Mutating a minibinder against guanylate kinase

A tyrosine in the last helix of bacterial guanylate kinase is the landmark of this site, and the second helix of a 73-residue minibinder gathers around its ring. All structures and binding changes described here come from computation, and none has been checked by experiment.

Target sequence: MPNNFIVITAPSGAGKSTLIEKLRKQDPALVFSVSYTTRAPRGREQHGREYFFISEQEFRKMISNNEFLEWAEVHGNLYGTSSAFINEQLSCGKTVLLDIDVQGSIILMDKGVKAVYIFISVPSIAELEKRLRRRATDAPEVIEKRLKNAEKEMAEMHRWQHVIINDNLERAFQNLKIIIYSM

Starting binder sequence: SEEELYQLFKKAFLNKFEYAKNLPNPYELMRARMEAFFKAFDVSEKQARKFYKRLKKEVKDEKQKEIIEKLLQ

In the starting model, binder Ala36, Phe37, Ala40 and Phe41 surround that tyrosine, target Tyr181. The binder's first helix runs past target Ile178 and Ser182 toward the N-terminus and the Gly93 loop. Every mutation is in the binder, and each mutant is compared with the parent, the best design so far.

1. In the computational model, does alanine 40 to tyrosine, in helix 2, tighten or loosen the complex? Prediction: It loosens it greatly, and the parent stays. Ala40 rests against target Tyr181 and hydrogen bonds through its backbone to Lys177. The mutant has no reliable bound arrangement, which suggests that a large ring does not fit here.

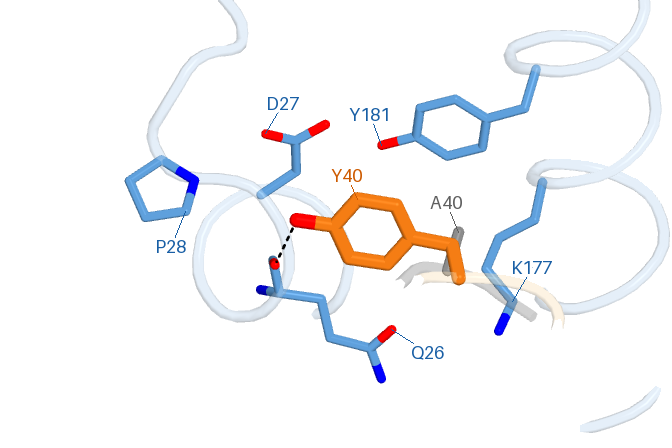
Alanine 40 to tyrosine near target Lys177 and Tyr181, with the old side chain gray, the new one orange and target residues blue. Dashes in these pictures mark polar contacts in a single prediction; a bond that most other predictions lack is treated as absent in the text.

2. How would alanine 40 to leucine change the modelled interaction? Prediction: It would weaken it, so Ala40 remains. Leucine keeps alanine's contacts and also reaches target Gln26, Asp27 and the rest of Lys177. However, binder Ala36 loses target Tyr181 and binder Leu8 loses Ser182, so the extra bulk may shift the helices.

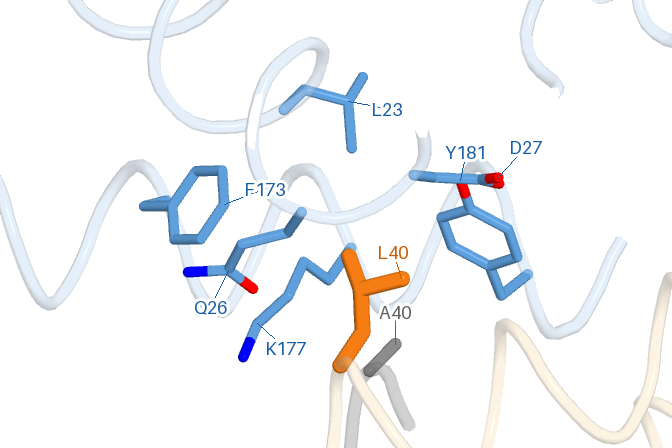
Alanine 40 to leucine, with target Gln26, Asp27, Lys177 and Tyr181.

3. Does tyrosine 19 to arginine, in helix 1, favour or disfavour predicted binding? Prediction: It does neither appreciably, and is not kept. Tyr19 lies against target Met1, Asn4 and Gly93 and hydrogen bonds to the Leu90 backbone. Arginine instead hydrogen bonds to Asn4 and the Asn3 backbone, apparently an even trade.

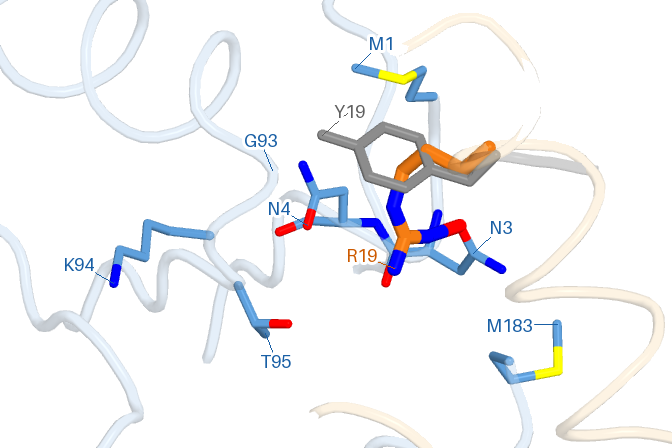
Tyrosine 19 to arginine, with target Met1, Asn3, Asn4 and Gly93.

4. True or false: alanine 36 to histidine, in helix 2, makes the design a weaker binder in the model. Prediction: True, it becomes much weaker, and the parent stands. Histidine keeps alanine's contact with target Tyr181 and adds Asp27, but binder Phe41 comes away from Tyr181. The larger, polar ring probably disturbs the fit around the tyrosine.

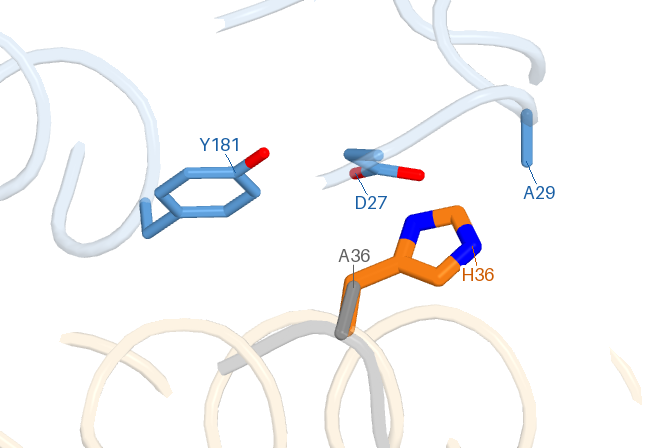
Alanine 36 to histidine, with target Asp27 and Tyr181.

5. Does phenylalanine 37 to tyrosine, in helix 2, reduce the computed affinity? Prediction: Yes, it reduces it, so Phe37 stays. Phenylalanine sits against target Tyr181, whereas tyrosine only grazes it, and binder Ala36 loses that contact too. The added hydroxyl seems poorly accommodated in this nonpolar cluster.

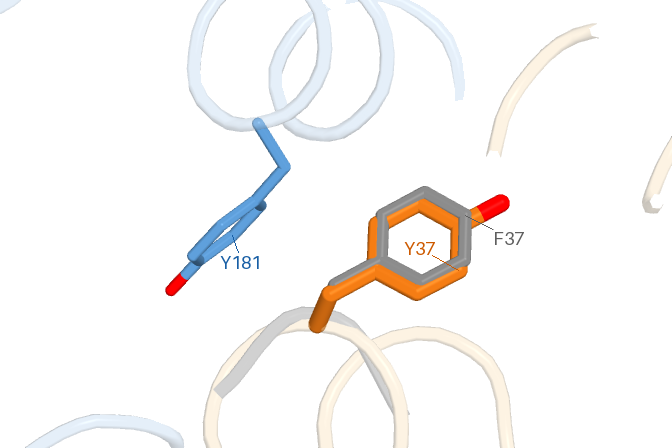
Phenylalanine 37 to tyrosine, beside target Tyr181.

6. Would lysine 11 to tyrosine, in helix 1, likely compromise the binder's modelled hold? Prediction: Unlikely; the hold stays about the same, and the parent is retained. Lys11 only brushes target Ser182, while tyrosine settles against Ser182 and Met183. This and small gains elsewhere may be offset by binder Phe41 losing Tyr181.

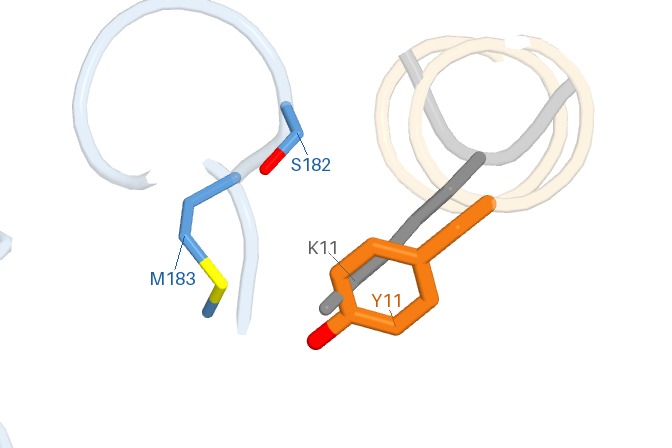
Lysine 11 to tyrosine, with target Ser182 and Met183.

7. Does alanine 20 to phenylalanine, in helix 1, tighten or loosen the modelled complex? Prediction: It tightens it, and this mutant becomes the parent. Ala20 has no lasting target contact, but phenylalanine reaches Gly93, where the lack of a side chain lets a ring approach the backbone. Binder Lys16 also gains a hydrogen bond to target Asn4. Together these seem to outweigh binder Ala36 losing Tyr181.

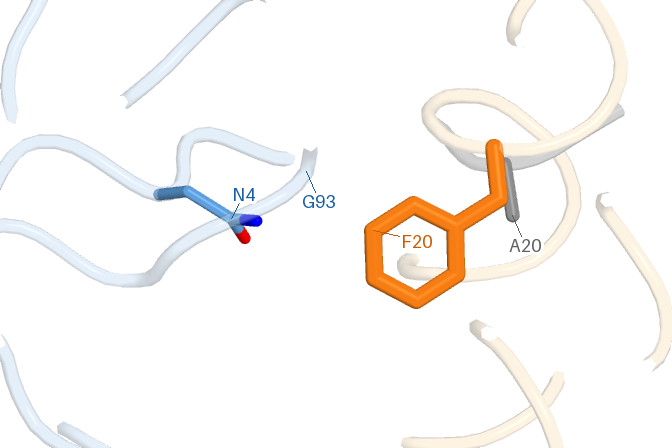
Alanine 20 to phenylalanine, with target Asn4 and Gly93.

8. How would lysine 16 to methionine, in helix 1, change the predicted interaction? Prediction: It would weaken it, so Lys16 is kept. Methionine still touches target Asn4 but cannot replace lysine's hydrogen bond to it. The asparagine appears to prefer a polar partner at this position.

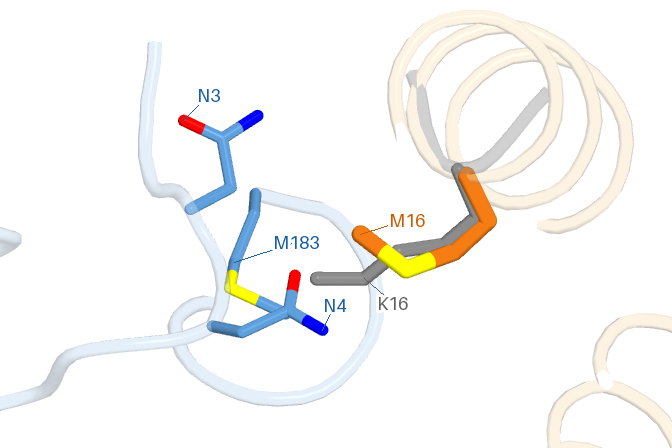
Lysine 16 to methionine, with target Asn3, Asn4 and Met183.

9. Is arginine 33 to glutamine, in helix 2, expected to favour or disfavour binding? Prediction: It favours binding, and is carried forward alongside Phe20. In the parent, Arg33 hydrogen bonds to target Thr95 and the Ile180 backbone and leans on Tyr181. Glutamine only skims Asn4, Thr95 and Tyr181, although binder Ala12 now meets target Ser182. The contacts do not readily explain the gain.

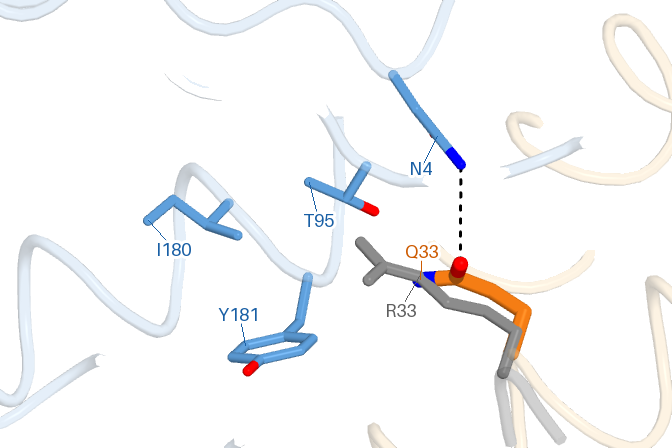
Arginine 33 to glutamine, with target Asn4, Thr95, Ile180 and Tyr181.

10. True or false: alanine 40 to serine weakens computed binding. Prediction: True, and by a large margin, so the parent is unchanged. Serine keeps the contacts with target Lys177 and Tyr181 and adds a hydrogen bond to Gln26, while binder Leu29 loses Gly93. Serine is small, so bulk cannot be the whole story here. Taken with tyrosine and leucine, it suggests a need for a side chain that is both small and nonpolar.

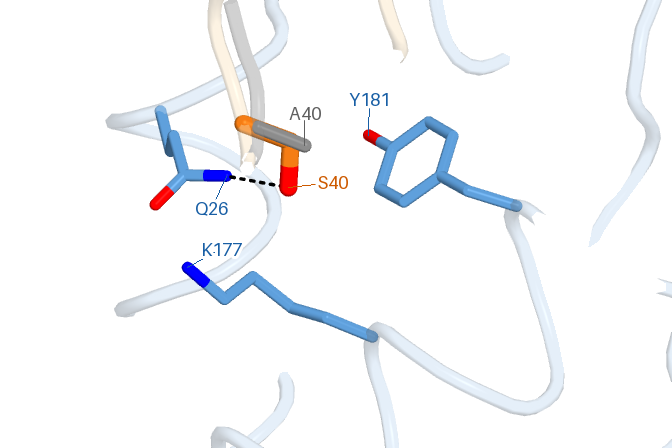
Alanine 40 to serine, with target Gln26, Lys177 and Tyr181.

11. Do arginine 31 to serine, in helix 2, and lysine 65 to serine, in helix 4, together reduce the predicted affinity? Prediction: No, they leave it about as is, and neither is adopted. Neither position makes a steady target contact before or after, which probably accounts for the indifference. Binder Lys11 moves against target Ser182, without evident benefit.

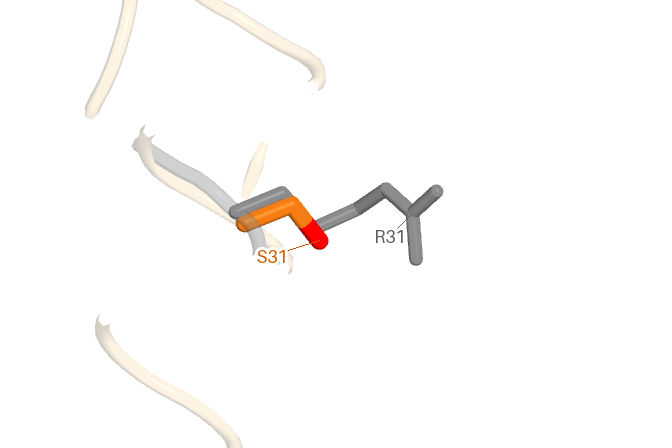
Arginine 31 to serine, with no target residue near enough to be drawn.

12. Would alanine 36 to proline likely compromise the hold in the model? Prediction: Yes, severely, and Ala36 stays. In this parent, alanine lies just within reach of target Asp27 and Tyr181, while with proline no dependable complex emerges. Proline lacks the amide hydrogen a helix needs and may distort helix 2. Like histidine, it probably upsets the fit around Tyr181.

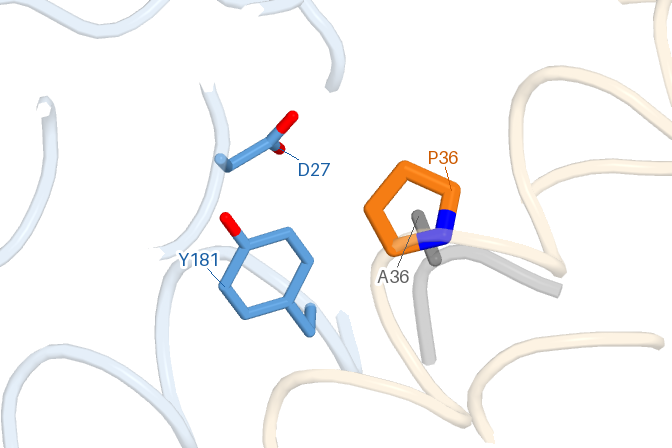
Alanine 36 to proline, with target Asp27 and Tyr181.

13. In the model, do leucine 14 to lysine, in helix 1, and leucine 23 to phenylalanine, in the following loop, tighten or loosen the complex? Prediction: They tighten it, and both enter the parent. Position 14 has no steady target contact either way. Leu23 only brushes target Leu90, Ser91 and Gly93, whereas phenylalanine rests on Ser91. Binder Tyr19 trades its hydrogen bond to Leu90 for contact with Pro2, and binder Ala36 regains Tyr181. This mutant alone cannot divide the credit between the mutations.

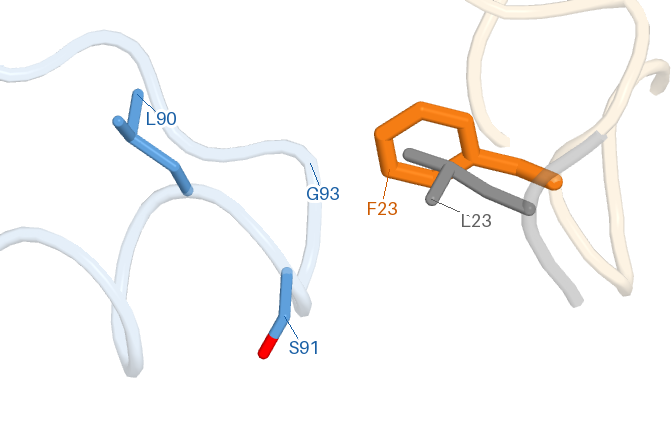
Leucine 23 to phenylalanine, with target Leu90, Ser91 and Gly93.

14. How would phenylalanine 23 to isoleucine change the computed interaction? Prediction: It would weaken it greatly, so Phe23 remains. Isoleucine gives up target Ser91 and finds no stable partner. Binder Asn15, Tyr19 and Leu29 also lose target Pro2, Asn3 and Gly93, respectively. The shorter, branched side chain seems unable to anchor this edge of the interface.

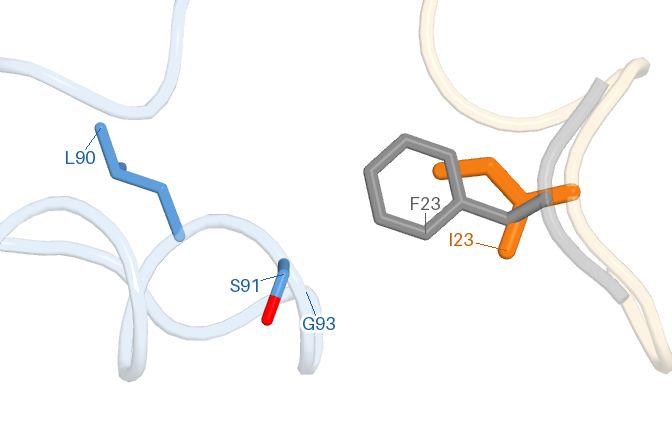
Phenylalanine 23 to isoleucine, with target Leu90, Ser91 and Gly93.

15. Does phenylalanine 23 to leucine favour or disfavour modelled binding? Prediction: It disfavours binding, and the parent is kept. Leucine again only skims target Leu90, Ser91 and Gly93. Binder Tyr19 recovers its hydrogen bond to Leu90 but loses Asn3, and the hydrogen bond that binder Gln33 makes to Asn4 in the parent disappears. Because Lys14 is still present, this reversal isolates a benefit from Phe23, probably the reach of its flat ring.

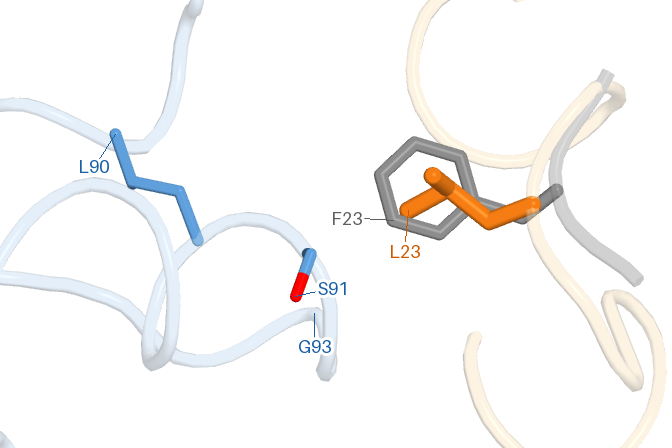
Phenylalanine 23 to leucine, with target Leu90, Ser91 and Gly93.

The best design overall is mutant 13, which carries Lys14, Phe20, Phe23 and Gln33. It is predicted to bind far better than the starting design, with a confidently modelled interface.

Final binder sequence: SEEELYQLFKKAFKNKFEYFKNFPNPYELMRAQMEAFFKAFDVSEKQARKFYKRLKKEVKDEKQKEIIEKLLQ

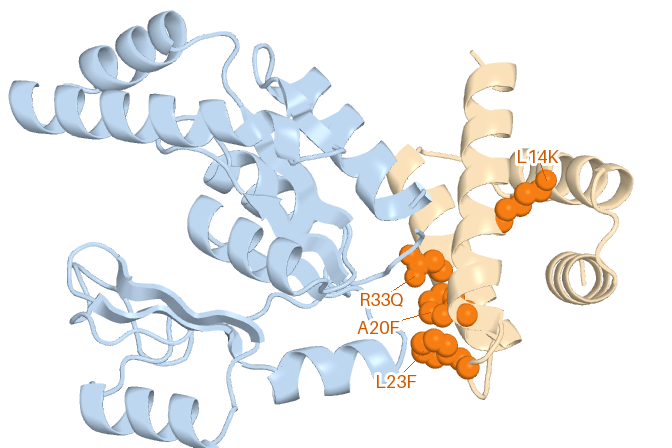
The whole final complex, with the target pale blue, the binder pale orange and side chains that differ from the start as orange spheres.

Around target Tyr181, the predictions favour a compact, nonpolar cluster: alanine at binder positions 36 and 40, and phenylalanine at 37. Binder Phe41 and Leu8, neither of them varied, extend this surface over target Ile178. At the other end of the site, the predictions favour aromatic rings at binder positions 20 and 23, against target Gly93 and Ser91. Target Asn4 suits neighbours that can hydrogen bond, namely binder Lys16 and Gln33, while position 19 accepts tyrosine or arginine.

The models argue against bulk or a hydroxyl at binder position 40, histidine or proline at 36, tyrosine at 37, methionine at 16, and leucine or isoleucine at 23. An added contact is no guarantee of better predicted binding, especially when it disturbs the packing around target Tyr181.